The binder covers a face of the β-sheet of CyaY, an iron donor protein from Rickettsieae, along with the loops and short helix at its rim. This surface mixes hydrophobic side chains with threonines and aspartates. The binder is a 66-residue minibinder that lays its strands and a helix against it. All structures and effects on binding described here are computed, and none has been tested by experiment.

Target sequence: MDNTEFAKLAEQTISLIAEIIETEDKDCLIDIDFQGDILTLTTNQGIFVINKHSAAKEIWLSSPISGPYHFYYTTGIANSGEFGTRSDGAMSISNRRTMSDDVTNFSSIDYRWQSKSSDDLIDILQQELKINFKNTSKT

Starting binder sequence: LRITERIERREDYVRFEQEAYDENGNLILRVIVEIPIGEDGSDEESIRKRIRYLRERFARLLRRLQ

The two are predicted to dock like this:
């Protein structure tokens, strides 16, 4: 993955995180400050920062609860038992289905940001912020 | 109220840490942020601006928690 491709995917991921928090935080418990691809979330548990590291091609999370994480991009990986049911026709690649269209949550995204210890960025944020990133309440 | 700050420079990032403790030594608030170096706009002035921003966010949140 080249730097331009990484930057677009990382920026899209961070922007979607911010958008979902804005819509799903009904009690307004999270203060969102998004500037220059750096997302700062101020909560009563502390300050979360999410930013990209282009040289490493990683998204970095600084969590006040569980500490720092470094996430790398992964695609189409079969440790996706959560996806379940794919008949096997999915192999024919790929993929223009990145984030460019009407993506509104993370359940329709076929790539992940994972740490070396197999933590998933979105799972950590969902657990620690109490925001449902995978099944938003659309009406 | 006691506030500590630690800034550590590594080869490809700066680690910024602030902590606030009450009179009993209990942690009230902690910020730990890794600021990448070598990115666009990662000169010394930009890093100082980022640190100043984090100091301001920390102070604002700390006042709200009191």

Each trial mutates the parent, meaning the best binder so far.

## Trial 1: position 54

How would you rate leucine 54 to tyrosine for its effect on binding? Beneficial, the prediction says. Leu54, on the binder's helix, only grazes the target's Val49. Tyrosine packs against the target's Val49 and Thr40 and hydrogen-bonds to Thr40. A long ring with a polar tip probably suits this partly polar patch. This variant becomes the parent.

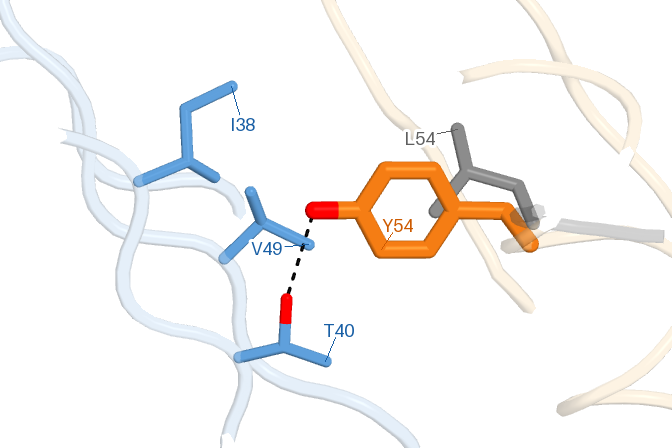
Leucine 54 to tyrosine near the target's Ile38, Thr40 and Val49, with the old side chain gray, the new one orange and target residues blue. Here and below, any dashes link polar atoms that lie close in one sampled model; the text follows the consensus of the predictions, so the two can differ.

## Trial 2: positions 46 and 54

With serine 46 to isoleucine and tyrosine 54 to lysine, is predicted binding better, worse or the same? Much worse, and the parent stays. The variant has no reliable modeled placement on the target. In the parent's helix, Ser46 makes no lasting contact, while Tyr54 engages the target's Thr40 and Val49. Losing the ring is a plausible cause, but the two mutations cannot be judged separately.

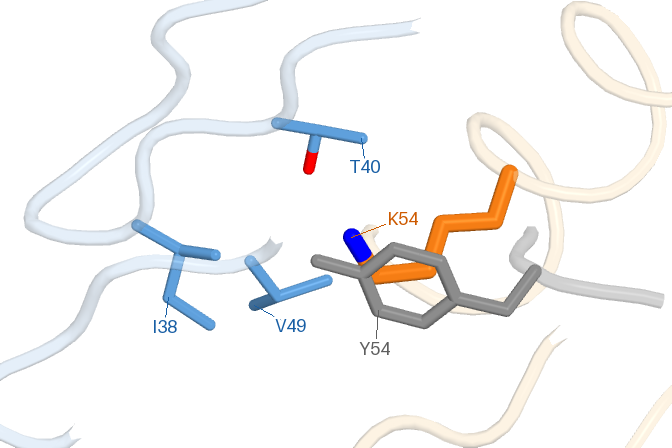
Tyrosine 54 to lysine, with the target's Ile38, Thr40 and Val49.

## Trial 3: position 13

Would you expect tyrosine 13 to lysine to loosen the binder's hold? Yes, the modeled hold loosens, so the mutation is dropped. Both side chains pack on the target's Trp60 from the binder's second strand, and the binder's Pro36 now joins them there. The contacts show no obvious loss, though a flexible lysine may fit the indole less well than tyrosine does.

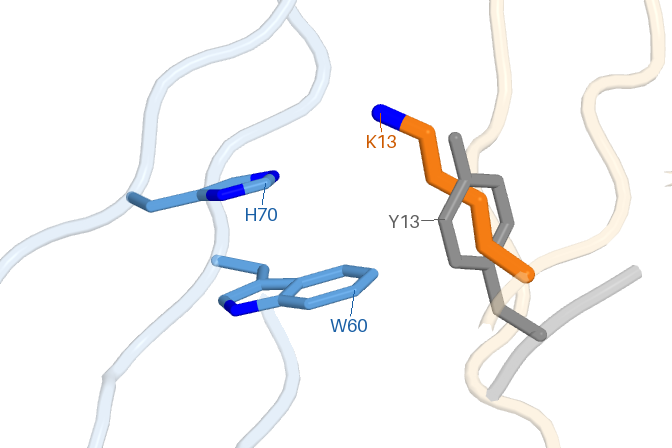
Tyrosine 13 to lysine, with the target's Trp60 and His70.

## Trial 4: position 57

Does arginine 57 to tyrosine gain or lose predicted affinity? It loses a great deal and is discarded. From the binder's helix, Arg57 forms a salt bridge with the target's Asp31 and a hydrogen bond with its Thr42. With tyrosine, no dependable complex emerges. The rigid ring may be too bulky here, though without a trustworthy structure that remains a guess.

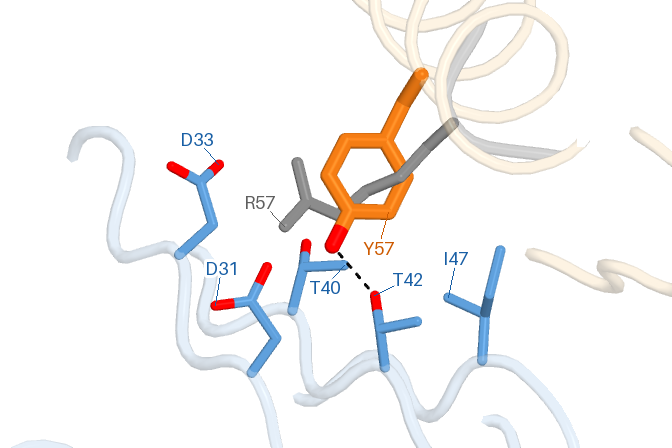
Arginine 57 to tyrosine, with the target's Asp31, Asp33, Thr40, Thr42 and Ile47.

## Trial 5: positions 34 and 54

How do glutamate 34 to isoleucine and tyrosine 54 to alanine rate together? Very harmful, by prediction, and neither is kept. Glu34, on the binder's third strand, packs on the target's Trp60 and hydrogen-bonds to its His70 and, through backbone, Asn51. Isoleucine has no polar tip for the histidine, and alanine cannot match Tyr54's reach to the target's Thr40 and Val49. The variant's placement is uncertain, and either mutation could be responsible.

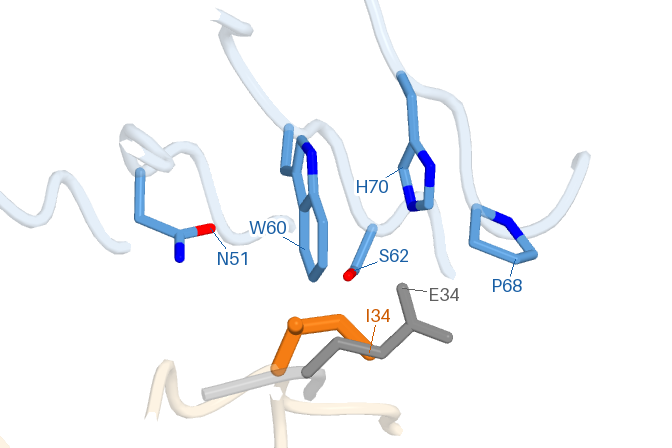
Glutamate 34 to isoleucine, laid onto the parent's pose, with the target's Asn51, Trp60, Ser62, Pro68 and His70.

## Trial 6: positions 12 and 65

Is a variant with aspartate 12 to phenylalanine and leucine 65 to aspartate better than the parent, worse or the same? It is predicted to bind far worse and is set aside. Binder loop position 12 only brushes the target's His53 with either residue. At the helix end, Asp65 gives up leucine's light touch on the target's Asn44. The binder's Glu39 also loses its hydrogen bond to the backbone of target Ala55. These small changes neither explain so large a drop nor single out one mutation.

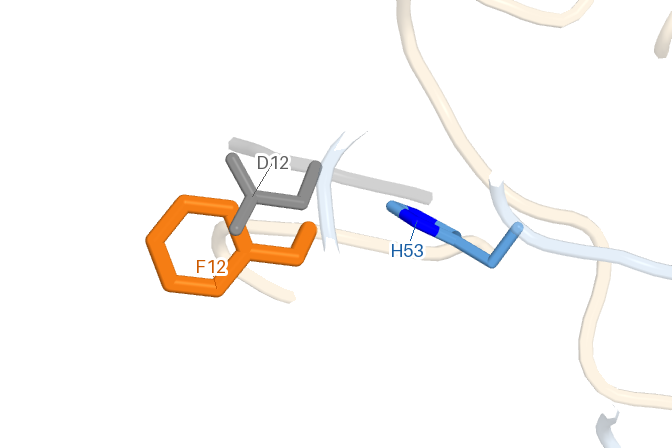
Aspartate 12 to phenylalanine, with the target's His53.

## Trial 7: position 30

Should arginine 30 to glycine weaken the binder's grip? Yes, sharply in the model, so arginine stays. On the binder's third strand, Arg30 lightly touches the target's Gly46, Ile47 and Pro64, while glycine keeps only a trace of the Ile47 contact. That seems too little to account for the result. Glycine's flexibility may also unsettle the strand.

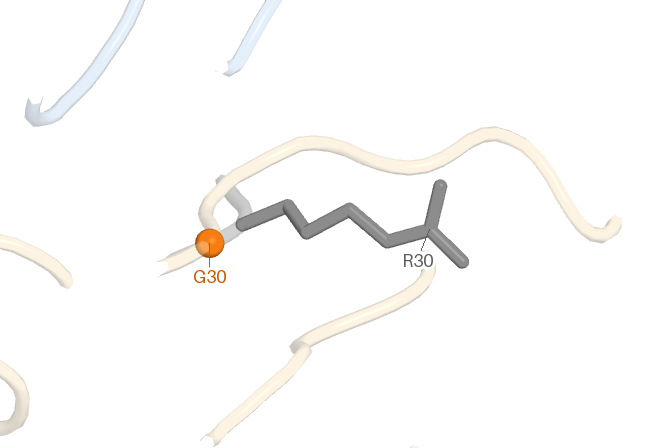
Arginine 30 to glycine, with no target residue close enough to be drawn.

## Trial 8: positions 39 and 43

Is affinity gained or lost with glutamate 39 to aspartate and aspartate 43 to serine? Neither, as computed: it is about the same, and the parent is retained. Both sit in a binder loop. Glu39 packs on the target's Ser54 and hydrogen-bonds to the backbone of its Ala55, whereas the shorter aspartate merely skims these and His53. Position 43 makes no stable contact either way. The binder's Arg57 gains packing on the target's Ile47, perhaps offsetting the loss.

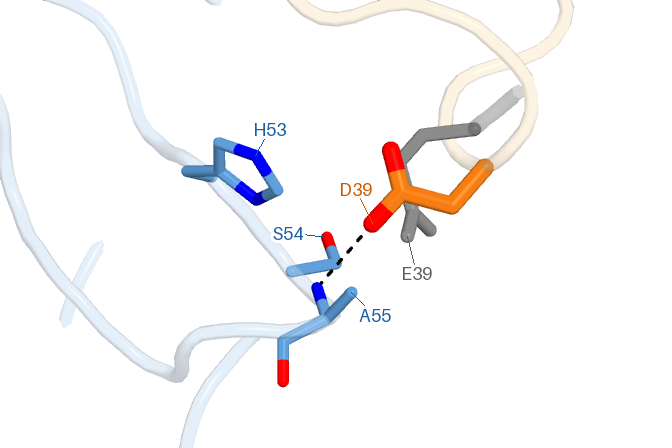
Glutamate 39 to aspartate, with the target's His53, Ser54 and Ala55.

## Trial 9: position 39

How would you rate glutamate 39 to valine? Harmful to predicted binding, and it is not kept. Valine still packs on the target's Ser54 but loses the hydrogen bond to its Ala55, while the binder's Asp40 gains hydrogen bonds to Ser54. The aspartate variant also lacks the Ala55 bond and holds level, so an acidic side chain may matter more here than that particular bond.

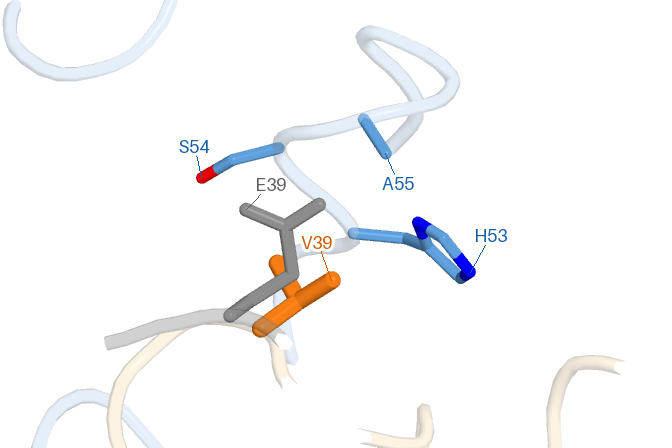
Glutamate 39 to valine, with the target's His53, Ser54 and Ala55.

## Trial 10: position 13

Does tyrosine 13 to phenylalanine leave binding better, worse or the same? Worse, in the prediction, so tyrosine stays. Phenylalanine still packs on the target's Trp60, although the binder's Glu39 no longer rests on target Ser54. Since lysine also falls short, both ring and hydroxyl may matter, but the contacts reveal no role for the hydroxyl.

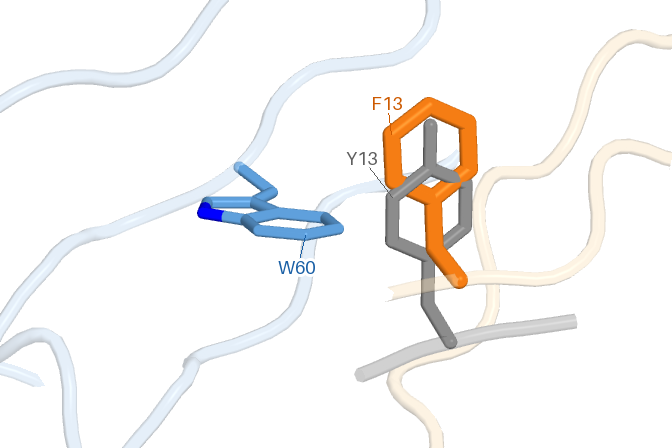
Tyrosine 13 to phenylalanine, with the target's Trp60.

## Trial 11: positions 29 and 37

Would you expect leucine 29 to alanine and isoleucine 37 to leucine to loosen the hold? No, the predicted hold tightens greatly, and this variant becomes the parent. On the third strand, Leu29 grazes only the target's Gly46, while alanine also brushes Asn44 and Gln45. In the binder's loop, Leu37 just reaches the target's His53, where isoleucine has no lasting contact.

The larger changes lie next door. The binder's Arg30 gains a backbone-to-backbone hydrogen bond with target Gln45 and another bond to the backbone of target Pro64. The binder's Pro36 packs on target Trp60, although Tyr54 loses its bond to target Thr40. The strand may be settling closer to the target, but neither mutation can be credited alone.

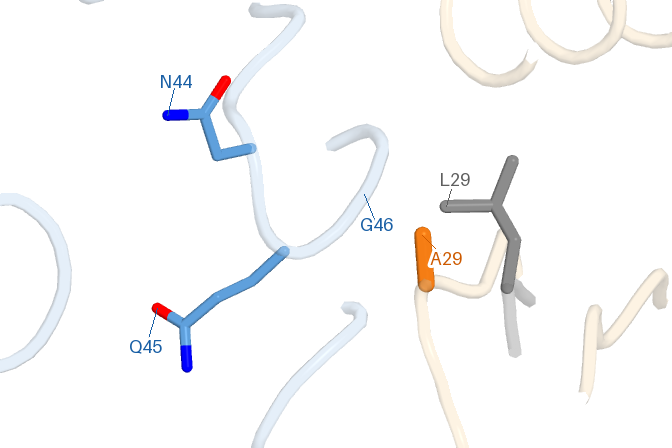
Leucine 29 to alanine, with the target's Asn44, Gln45 and Gly46.

## Trial 12: position 65

Does leucine 65 to alanine gain or lose affinity? It loses modeled affinity and is dropped. In this parent, Leu65 packs on the target's Asn44 from the end of the binder's helix. Alanine makes no lasting contact, which suggests that this edge of the site needs a longer side chain.

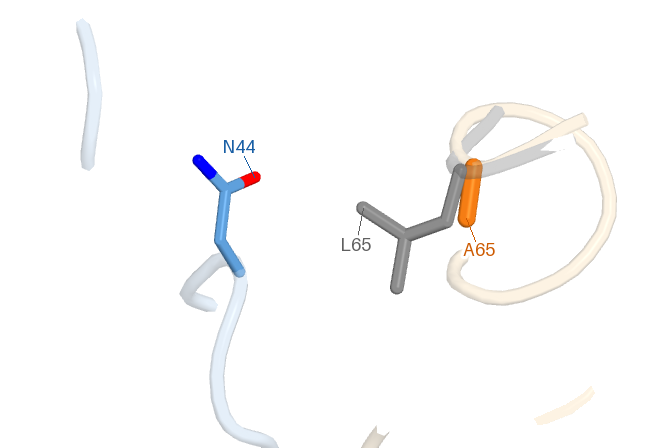
Leucine 65 to alanine, with the target's Asn44.

## Trial 13: position 57

How does arginine 57 to proline rate? Severely harmful, the model says, and the parent stands. Arg57 now forms salt bridges with the target's Asp31 and Asp33 and hydrogen-bonds to its Thr42. Proline trades these for packing on target Ile47. Elsewhere, the binder's Tyr53 gains contacts with target Gln35 and Thr40, and its Arg64 pairs with target Asp31. Proline cannot donate a backbone hydrogen bond, so it probably distorts the helix.

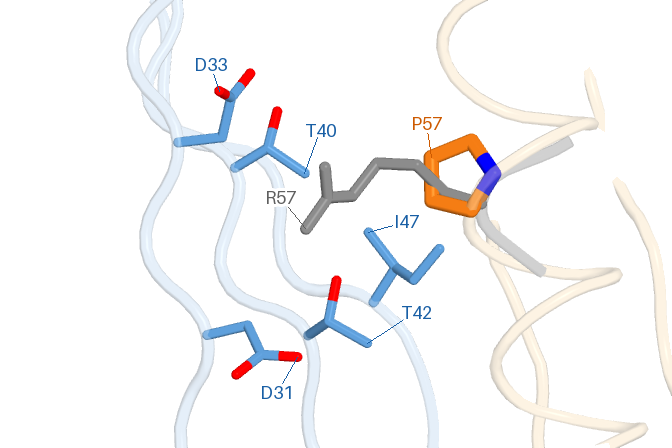
Arginine 57 to proline, with the target's Asp31, Asp33, Thr40, Thr42 and Ile47.

## Trial 14: position 58

Is the phenylalanine 58 to tryptophan variant better, worse or the same? Far worse in computed binding, so phenylalanine stays. Either ring packs on the target's Ile47 from the binder's helix, and the binder's Arg57 gains packing on target Asp33. No lost contact explains the drop; the larger indole may simply crowd its surroundings.

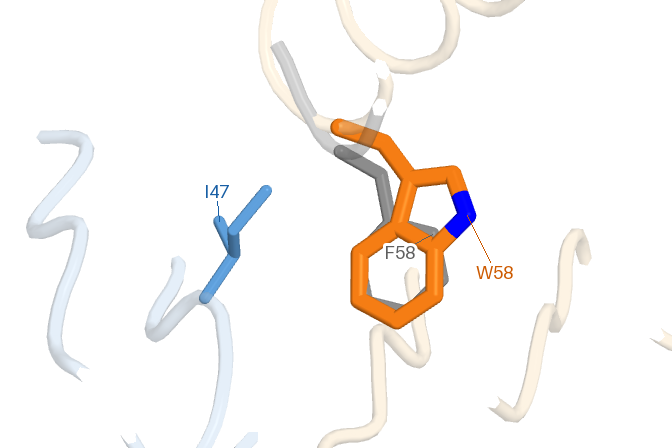
Phenylalanine 58 to tryptophan, with the target's Ile47.

## Trial 15: position 57

Would arginine 57 to leucine slacken the binder's hold? No, it is predicted to tighten it, and the mutation is carried forward. Leucine gives up arginine's bonds to the target's Asp31, Asp33 and Thr42 and packs on its Ile47. The binder's Tyr54 also packs on Ile47 and regains its hydrogen bond to target Thr40, while binder Ile32 settles on target Ser62. The salt bridges thus appear dispensable. Leucine likely adds hydrophobic packing without tyrosine's bulk or proline's strain on the helix.

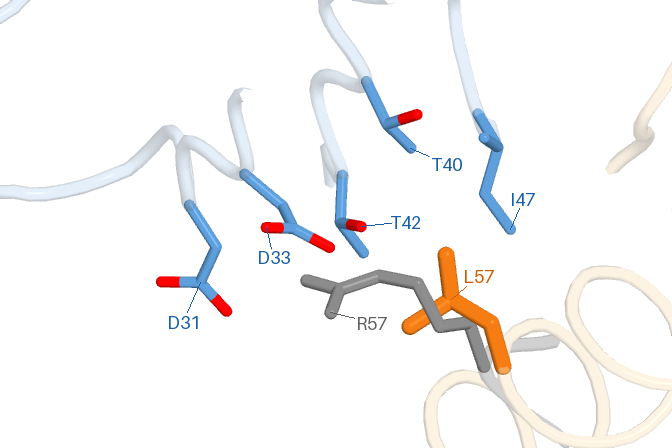
Arginine 57 to leucine, with the target's Asp31, Asp33, Thr40, Thr42 and Ile47.

## Trial 16: position 15

Does arginine 15 to tryptophan raise or lower affinity? Neither, to judge by the prediction, and it is not adopted. On the binder's second strand, Arg15 skims the target's Pro68, whereas tryptophan packs against it. The binder's Tyr53 gains contacts with target Gln35 and Thr40, but its Tyr54 lets go of Thr40 and its Ile32 leaves target Ser62. Gains and losses may roughly cancel.

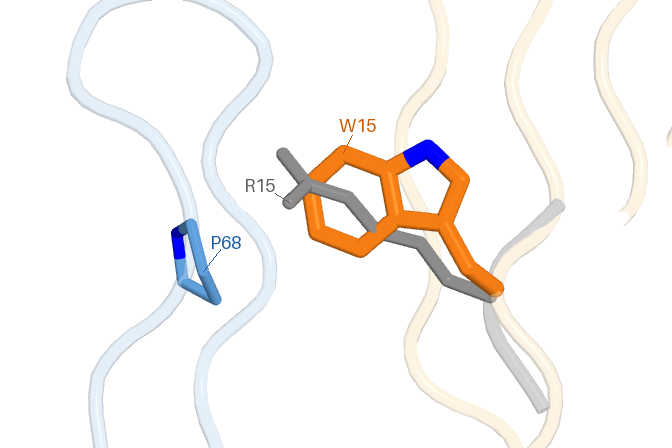
Arginine 15 to tryptophan, with the target's Pro68.

## Trial 17: position 61

How would you rate leucine 61 to phenylalanine? Very harmful to modeled binding, so leucine stays. From the binder's helix, Leu61 packs on the target's Thr42 and Gly46, and phenylalanine keeps only Gly46. The binder's Arg30 loses its backbone bonds to target Gln45 and Ile47, and its Glu34 leaves target Pro68, though its Tyr53 gains target Gln35. The ring may wedge the binder's strand away from the target.

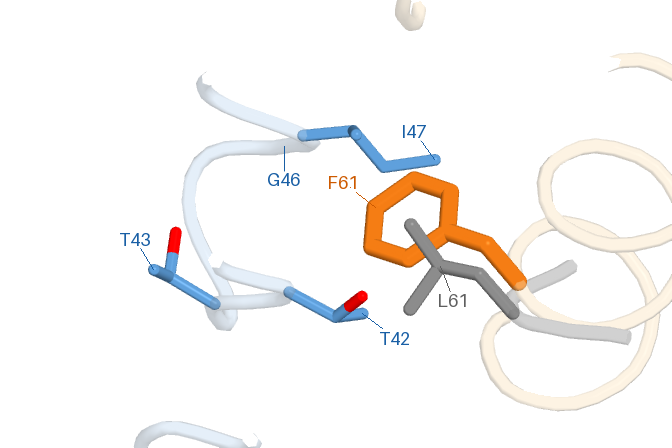
Leucine 61 to phenylalanine, with the target's Thr42, Thr43, Gly46 and Ile47.

## What the target wants

The best design is the trial 15 variant, which combines leucine 29 to alanine, isoleucine 37 to leucine, leucine 54 to tyrosine and arginine 57 to leucine. It is predicted to bind far better than the starting binder, with a confidently modeled interface.

Final binder sequence: LRITERIERREDYVRFEQEAYDENGNLIARVIVEIPLGEDGSDEESIRKRIRYYRELFARLLRRLQ

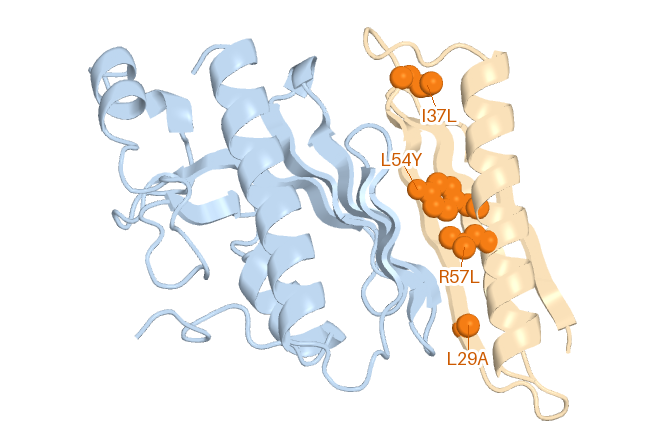
The whole final complex, with the target pale blue, the binder pale orange and side chains that differ from the start as orange spheres.

The predictions favor a close-fitting hydrophobic cluster on the target's Ile47, made of the binder's Val31, Tyr54, Leu57 and Phe58, with the tyrosine also hydrogen-bonding to target Thr40. Farther along the helix, they favor leucine at 61 against target Thr42 and Gly46, and at 65 against target Asn44. The binder's Tyr53 and Arg64 meet the target's Asp33 and Asp31, though neither was mutated.

Along the strands, they favor Arg30, which bonds to the target's backbone at Gln45, Ile47, Pro64 and Ile65, with Ala29 and Leu37 taken as a pair. The target's Trp60 is covered by the binder's Tyr13, Glu34 and Pro36, with Glu34 also bonding to target His70. Tyrosine is the preferred residue at 13, and an acidic one seems best at 39.

In the binder, the predictions argue against tyrosine or proline at 57, tryptophan at 58, phenylalanine at 61, glycine at 30, valine at 39, alanine at 65, and lysine or phenylalanine at 13. They favor side chains sized to their space, especially where the helix meets the target's sheet.